# Designing a minibinder against the toxin RelE

Our target was RelE, the toxin of an addiction module from Bacilli. The site ran from a strand near the start of its chain across a helical surface, where hydrophobic side chains lay among polar and charged ones.

The target sequence was: MYELQFTQYSQEELNKLDGSKMQFVDKAFKRIKDRGMKAGQPLTGKLKHCNKLKNNKLGLRIIFRQVDNKIEVIEIVAIGSRADKEVYKEATKRISEDD

We began with this 82-residue minibinder: NERESAEDRDNLFLFLVFYRKFREAVRKGKSIRNVKDIFNLFERHAGLLMKSSDPRYRRRAARLLRIASRAFRRARERARRQ

The predicted pose of the binder on its target:
């Protein structure tokens, strides 16, 4: 079973989420803990090492990546709206800062 | 062990997020069905934190679970009177 790791950014995003989204978030986190990077869909381009889980009705995306191939720890990179690609833009910026 | 400590920290973070969402739902007078749904999510996360090898985390989970359970019972009682 994978462990989840939150950054300062994803902690803040989770704190700000409306309560109506928490059932999806809980289900998504359970899926990621169970499946790791086999959960969700892989991303491409600058986010090629990340996956996403989505809820189209809520317009919500969770972007995540495995911290190290040799350990079962998944970092939650971004939680947010897909509107105007906001969550992907934030995830890209956060990944670039790690470089 | 650093990885174990980080696990406890992140589990505590999620536990507190769900606790705050529960308290907010009660405070805002959300329907008893909504309050129950959030309580169930919080209760599951309290259970995860109760598995910590560090008794400080277990004690905190137990304390907030007692507080939340009492608040939930009161919310149910108010809903039944209405």
């Amino acid at each position: 079973m994978y462990e989840l790791q939150f950054t300062q950014y994803s902690q803040e995003e989770l704190n700000k989420l409306d309560g109506s989204k928490m059932q999806f978030v809980d289900k998504a986190f359970k899926r990621i803990k169970d499946r790791g990077m086999k959960a969700g869909q892989p991303l491409t381009g600058k986010l090629k090492h990340c996956n996403k889980l989505k809820n189209n009705k809520l317009g919500l995306r969770i972007i995540f990546r495995q911290v190290d191939n040799k350990i079962e720890v998944i970092e939650i990179v971004a939680i947010g709206s897909r509107a105007d690609k906001e969550v992907y833009k934030e995830a890209t910026k956060r990944i670039s800062e790690d470089d | 062990n650093e990885r174990e400590s980080a696990e406890d920290r992140d589990n505590l973070f999620l536990f507190l997020v769900f606790y705050r969402k529960f308290r907010e739902a009660v405070r805002k007078g959300k329907s008893i069905r909504n309050v129950k749904d959030i309580f169930n999510l919080f209760e599951r996360h309290a259970g995860l934190l109760m598995k910590s090898s560090d008794p400080r985390y277990r004690r905190r989970a137990a304390r907030l679970l007692r507080i939340a359970s009492r608040a939930f019972r009161r919310a149910r009682e108010r809903a039944r009177r209405q």

The binder's first helix lay across target Phe6, Leu14 and Met22, while its second passed target Gln23, Asp26 and Lys30. Each mutant was compared with the best design up to that point, which I'll call the parent sequence. Every structure, and every gain, loss or tie, was estimated by computation rather than measured.

## F13M and F18L

We started on the first helix, where binder Phe13 rested against target Phe6, Gln11 and Leu14, and binder Phe18 against target Met22 and Asp26. As a variant of the parent sequence, F13M with F18L was a weaker predicted binder, and it was dropped.

Met13 lost target Gln11, Leu18 lost target Asp26, and binder Leu14 left target Phe6 and Phe29. New hydrogen bonds from binder Arg3 and Lys21 to the target backbone apparently couldn't make up for the thinner packing.

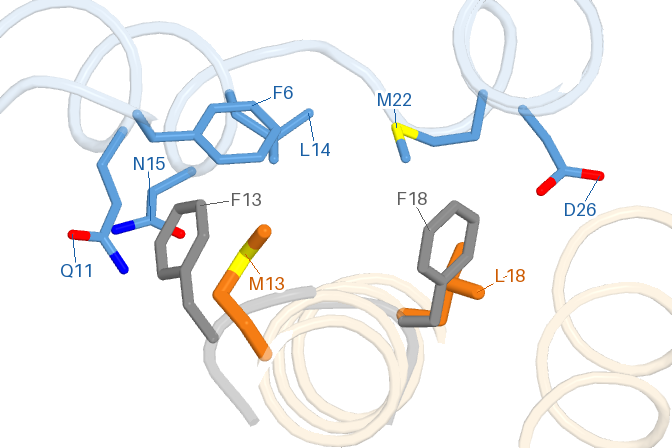
F13M and F18L are shown near target Phe6, Gln11, Leu14, Met22 and Asp26, with old side chains gray, new ones orange and target residues blue. Here and below, any dashes link polar atoms that lie close in one sampled model; the description keeps to bonds found in a majority of the models.

## K21E and R44G

Binder Lys21 hydrogen-bonded to the backbone of target Asn15 and Leu17 and leaned on target Met22. On the second helix, binder Arg44 made a salt bridge with target Asp26, beside target Lys30. When we put K21E and R44G into the binder, predicted affinity fell sharply.

No reliable pose emerged. Glutamate cannot donate hydrogen bonds as lysine does, and glycine cannot form a salt bridge, so either mutation could have been responsible.

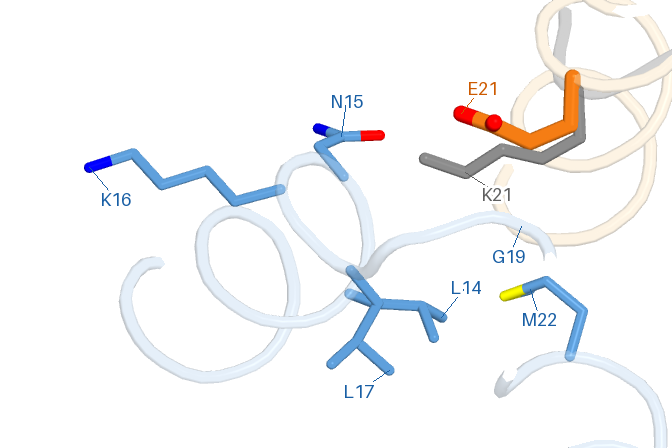
K21E is laid onto the parent's pose beside target Asn15, Leu17 and Met22.

## E7Y and F13S

Early in the first helix, binder Glu7 only grazed target Glu3, while binder Phe13 covered target Phe6, Gln11 and Leu14. In the mutant with E7Y and F13S, the binder's modelled hold was far weaker.

The complex couldn't be placed with confidence. I'd suspect the exchange of a large hydrophobic ring for a small polar serine, though the tyrosine's effect wasn't separated out.

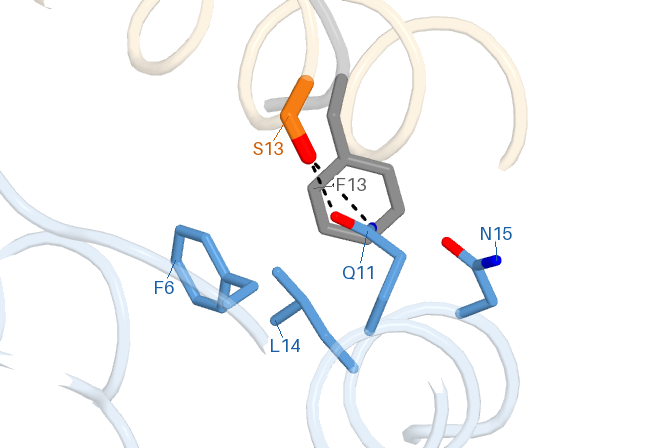
F13S is shown with target Phe6, Gln11, Leu14 and Asn15.

## L14F and F18L

Binder Leu14 touched target Phe6 and Phe29, and one turn along, binder Phe18 touched target Met22 and Asp26. Following L14F and F18L, computed affinity was roughly maintained, and the parent sequence stayed.

Phe14 met target Leu14, Val25 and Phe29, and Leu18 kept only target Met22. Binder Asp37 settled against target Gln23, while binder Val17 lost target Leu14. The gains and losses in packing may simply have balanced.

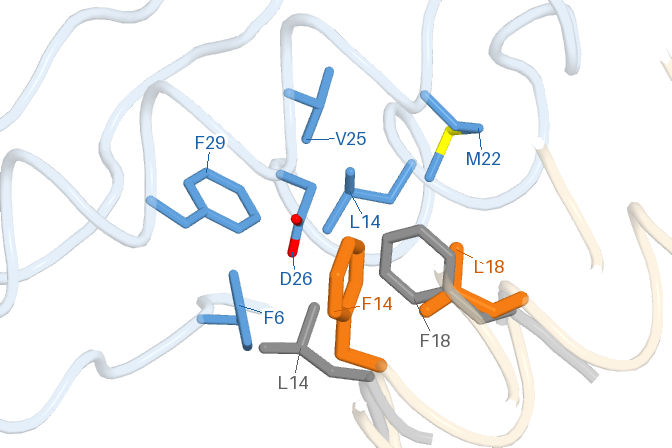
L14F and F18L appear among target Phe6, Leu14, Met22, Val25, Asp26 and Phe29.

## K21S

Here a serine replaced binder Lys21, which had reached past target Met22 to the backbone of target Asn15 and Leu17. Compared with the parent sequence, K21S was predicted to be a much weaker binder.

There was no trustworthy pose to inspect. Serine can donate a hydrogen bond, but it probably lacked the reach, and perhaps the charge, that this position needed.

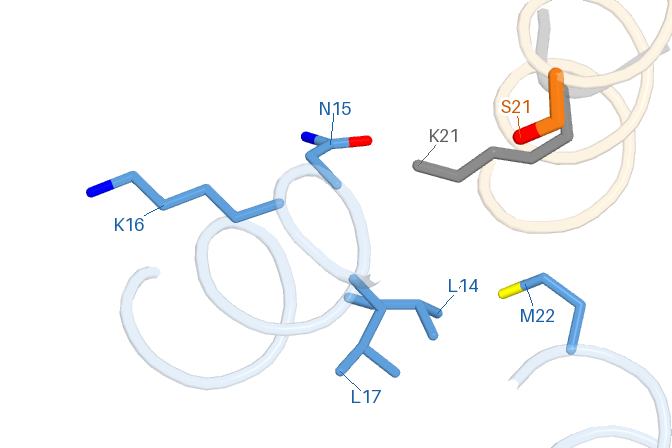
K21S is overlaid on the parent's pose near target Asn15, Leu17 and Met22.

## K21F

What about a ring in place of that same lysine, with its backbone hydrogen bonds and its contact with target Met22? When we put K21F into the binder, expected affinity dropped steeply.

The binding geometry was left uncertain. Phenylalanine offers hydrophobic bulk but no donor, so taken with serine and glutamate, it suggested that lysine's long stem and charged tip worked together.

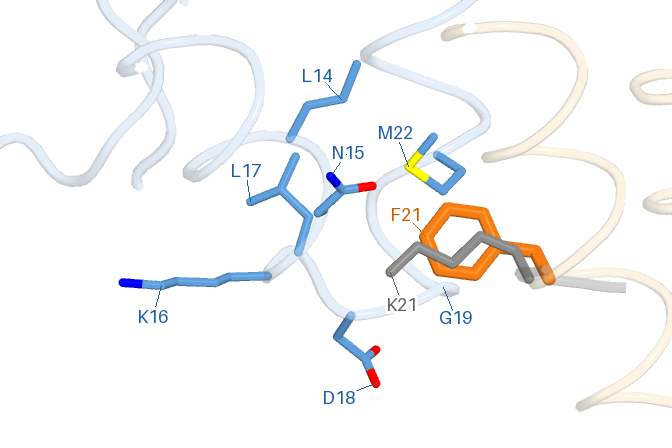
K21F is shown beside target Asn15, Leu17, Gly19 and Met22.

## F13K

This mutation put lysine at binder position 13, where phenylalanine had nestled against target Phe6, Gln11 and Leu14. In the F13K mutant, the predicted hold on the target was far weaker.

No convincing complex formed in the prediction. Burying a charge in a largely hydrophobic patch means stripping away its water, which was the likely cost here.

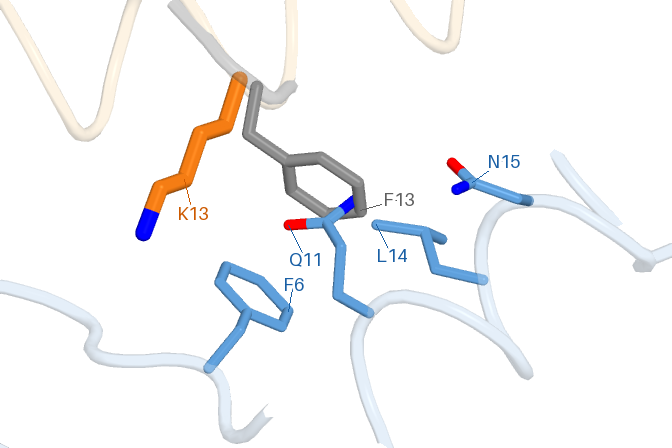
F13K is drawn with target Phe6, Gln11, Leu14 and Asn15.

## V17T and R44G

Binder Val17 sat against target Leu14, and binder Arg44 paired with target Asp26 while lying along target Lys30. Following V17T and R44G, modelled affinity decreased relative to the parent sequence.

Thr17 kept the packing and added a hydrogen bond to target Asn15, but Gly44 made no lasting contact. The missing salt bridge may have outweighed that bond, or a hydroxyl may have been unwelcome beside the leucine.

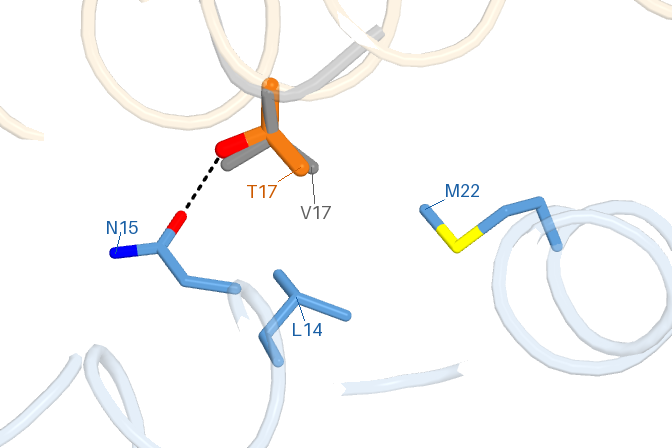
V17T is shown near target Leu14, Asn15 and Met22.

## L14I and R44D

Binder Leu14 spanned target Phe6 and Phe29, and binder Arg44 supplied the salt bridge to target Asp26. As a variant of the parent sequence, L14I with R44D was computed to bind more weakly.

Ile14 reached only target Phe6, and Asp44 had no steady partner. Both losses plausibly mattered, and an acid near target Asp26 may also have been repelled.

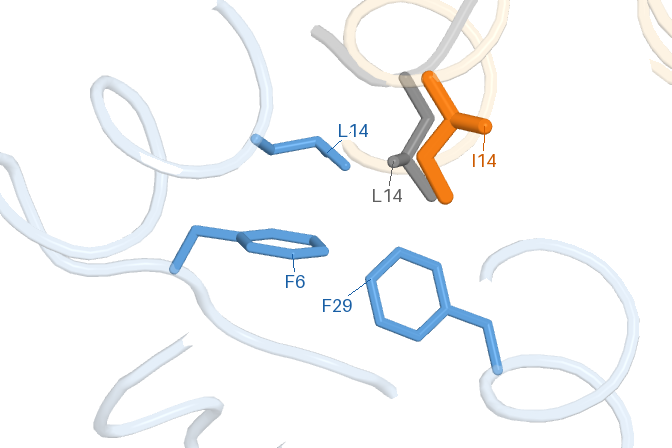
L14I appears with target Phe6, Leu14 and Phe29.

## F13W and L14H

Binder Phe13 and Leu14 shared target Phe6, the former also touching target Gln11 and Leu14, the latter target Phe29. When we introduced F13W and L14H, predicted affinity fell a long way.

Without a dependable pose, I can only infer why. Tryptophan may have been too bulky, or histidine too polar, for this hydrophobic surface.

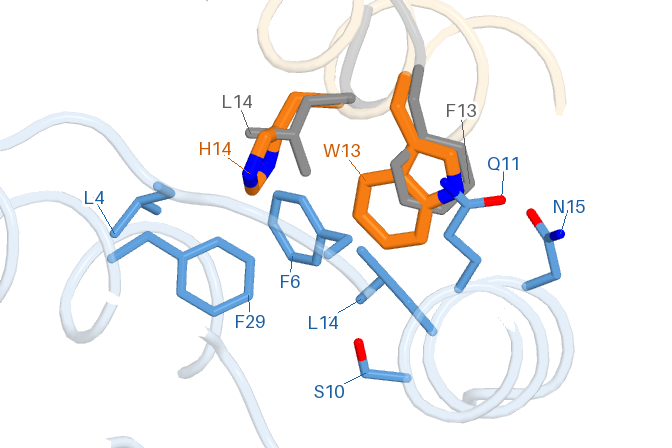
F13W and L14H are laid onto the parent's pose among target Phe6, Gln11, Leu14 and Phe29.

## D37G

On the second helix, binder Asp37 just brushed target Gln23. In the D37G mutant, the modelled hold was stronger, and this became the parent sequence.

Gly37 brushed the same residue just as lightly, so the contacts didn't explain the gain.

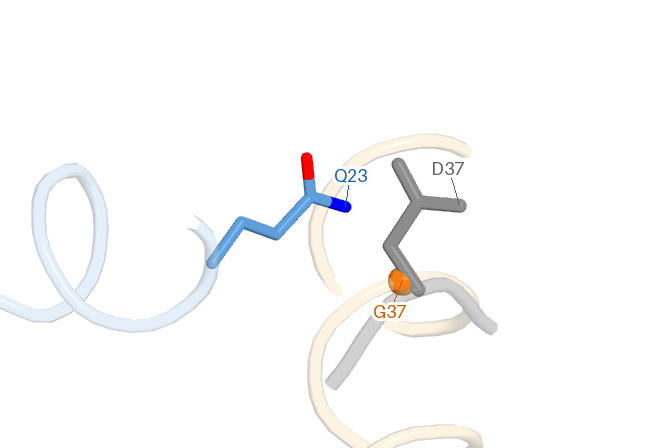
D37G is shown next to target Gln23.

## R20I

Back on the first helix, binder Arg20 hydrogen-bonded to target Asn15. Following R20I, with the new parent sequence as reference, predicted affinity decreased.

Ile20 found no stable contact. A shorter, nonpolar side chain cannot make that bond, which probably accounted for the loss.

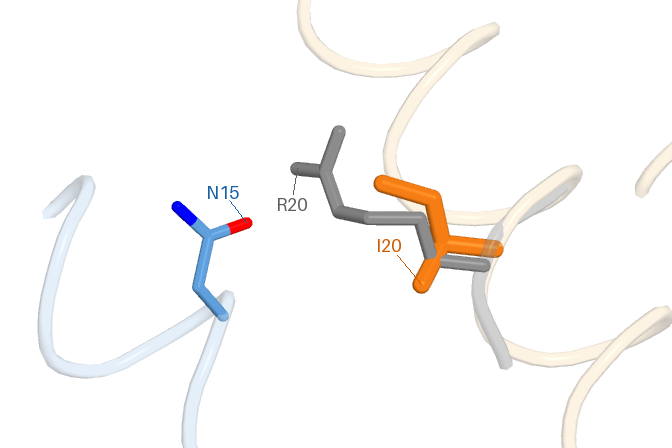
R20I is drawn beside target Asn15.

## I38W

Binder Ile38, on the second helix, made only glancing contact with target Gly19 and Met22. Against the parent sequence, I38W was a far weaker predicted binder.

Its placement was unresolved. Light contact needn't mean spare room, and tryptophan may have been too large to fit against the target backbone there.

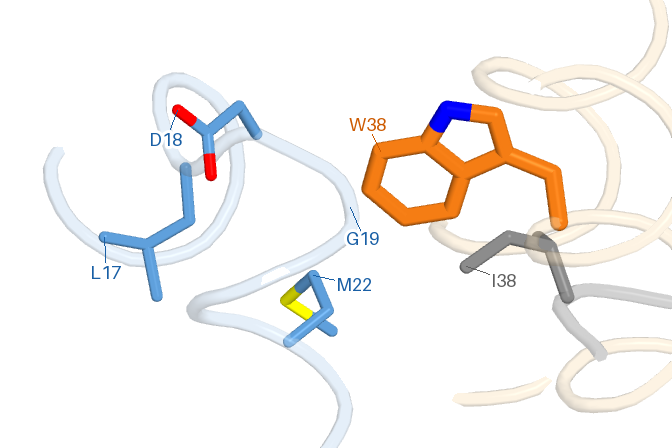
I38W appears near target Leu17, Asp18, Gly19 and Met22.

## D10E and L14Y

Binder Asp10 sat near the like charge of target Glu3, and binder Leu14 lay against target Phe6 and Phe29. When we put in D10E and L14Y, computed affinity fell heavily.

No pose could be trusted. Phenylalanine had been tolerated at binder position 14 alongside F18L, so burying tyrosine's hydroxyl was one suspect. The longer glutamate could also have increased the repulsion.

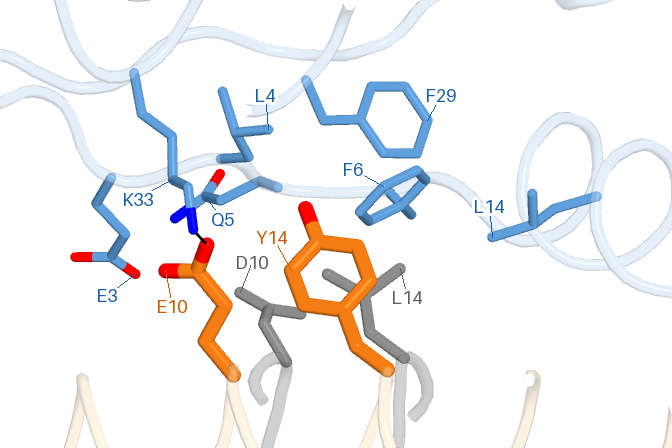
L14Y and D10E are shown with target Glu3, Phe6, Leu14 and Phe29.

## F13M

Methionine now came alone to binder position 13, replacing the ring that met target Phe6, Gln11 and Leu14. In the F13M mutant, the expected hold on the target was weaker.

Met13 kept the same partners, so the contacts alone gave no explanation. A flat, rigid ring probably fitted this patch better than a flexible chain did.

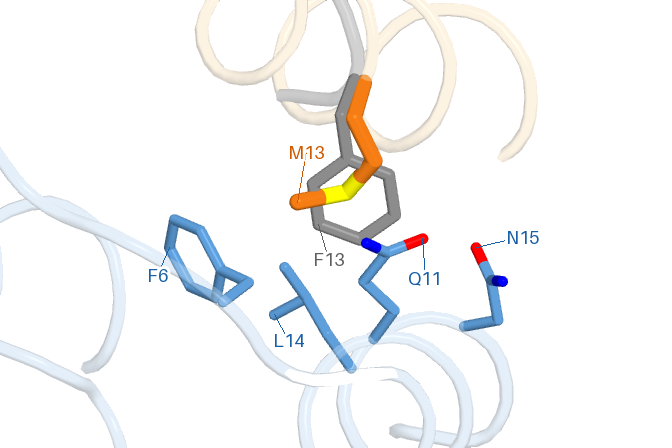
F13M is drawn among target Phe6, Gln11, Leu14 and Asn15.

## A6R and N34D

Binder Ala6, early in the first helix, scarcely reached target Glu3, and binder Asn34, on the second, had no regular contact. Following A6R and N34D, predicted affinity increased, and both were carried forward.

Arg6 formed a salt bridge with target Glu3, while Asp34 remained without a partner. The charge pair was the likelier cause, though neither mutation was tried alone.

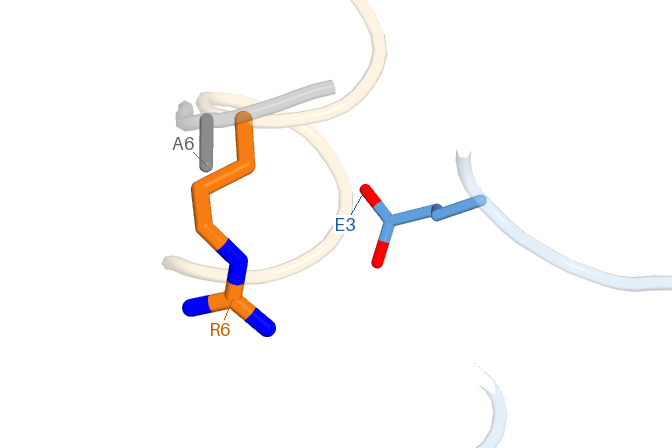
A6R is shown beside target Glu3.

## D10T and E24R

Binder Asp10 still lay near the negative charge of target Glu3, and binder Glu24, farther along the first helix, had no consistent contact. As a variant of the parent sequence, D10T with E24R was predicted to be a much stronger binder, and it took over as parent.

Thr10 tucked against target Phe6, and binder Lys21 gained a hydrogen bond to the backbone of target Leu14, although binder Glu7 now approached target Glu3. Trading a repulsion for packing plausibly helped. Arg24 made no steady contact, but its reversed charge could have contributed from a distance.

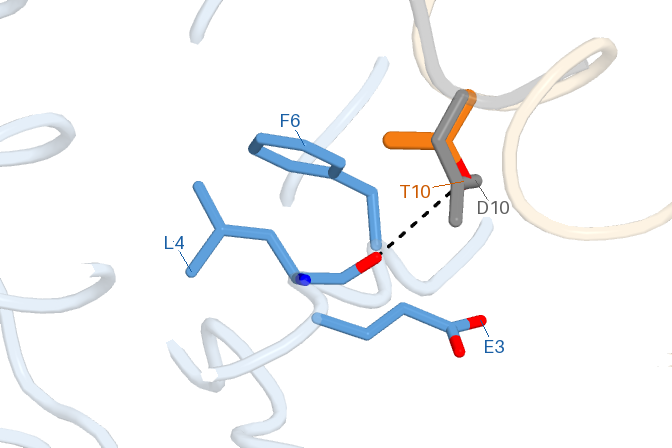
D10T appears with target Glu3, Leu4 and Phe6.

## R3D and V17R

Binder Arg3 skimmed target Met1 and Glu3, while binder Val17 rested on target Leu14. When we put R3D and V17R into the binder, modelled affinity fell sharply, and the parent sequence was kept.

The binder adopted a different pose. Asp3 had no lasting contact, and Arg17 lay against target Val67, near target Arg65, with salt bridges to target Glu75 and Asp98. A long, charged side chain probably didn't suit valine's hydrophobic spot, though R3D may have played a part.

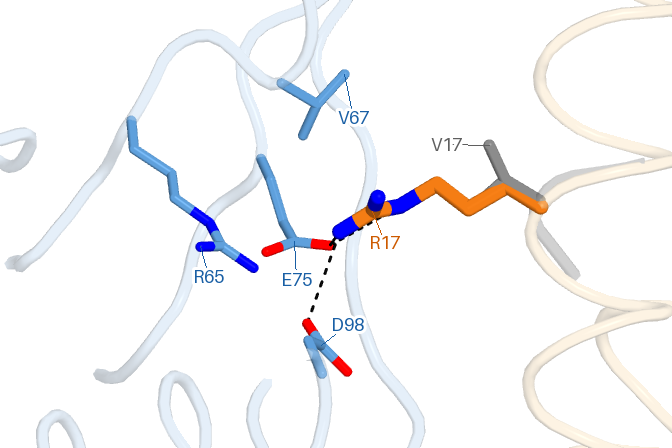
V17R is shown with the old binder laid onto the new pose, near target Arg65, Val67, Glu75 and Asp98.

## The design with A6R, D10T, E24R, N34D and D37G

The best design overall carried these five mutations. It had a confidently modelled interface and was predicted to bind far better than the starting design.

Its sequence was: NERESREDRTNLFLFLVFYRKFRRAVRKGKSIRDVKGIFNLFERHAGLLMKSSDPRYRRRAARLLRIASRAFRRARERARRQ

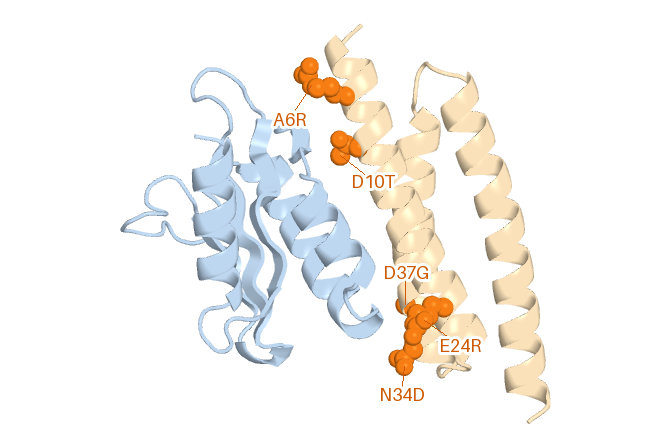
The whole final complex is shown with the target pale blue, the binder pale orange and the side chains that differ from the start as orange spheres.

So what did RelE want from a binder? The predictions favored a hydrophobic face, made of binder Phe13, Leu14, Val17 and Phe18, over target Phe6, Leu14, Met22 and Phe29. Nothing tried matched phenylalanine at binder position 13, whereas positions 14 and 18 tolerated exchanging their residues.

Around that face, they favored long hydrogen-bond donors: binder Lys21 for the target backbone, binder Arg20 for target Asn15, and probably binder Arg44 for target Asp26. Binder Leu41 and His45 also met that aspartate but were never varied. Near target Glu3 and Phe6, they favored arginine at binder position 6 and a neutral threonine at 10, each tested only with a companion mutation. Glycine was preferred at binder position 37 for no evident reason.

On the binder, the predictions argued against replacing Lys21, against a bulky ring at position 38, and against charged or polar groups in the hydrophobic face, most clearly at position 13 and probably at 14 and 17 as well.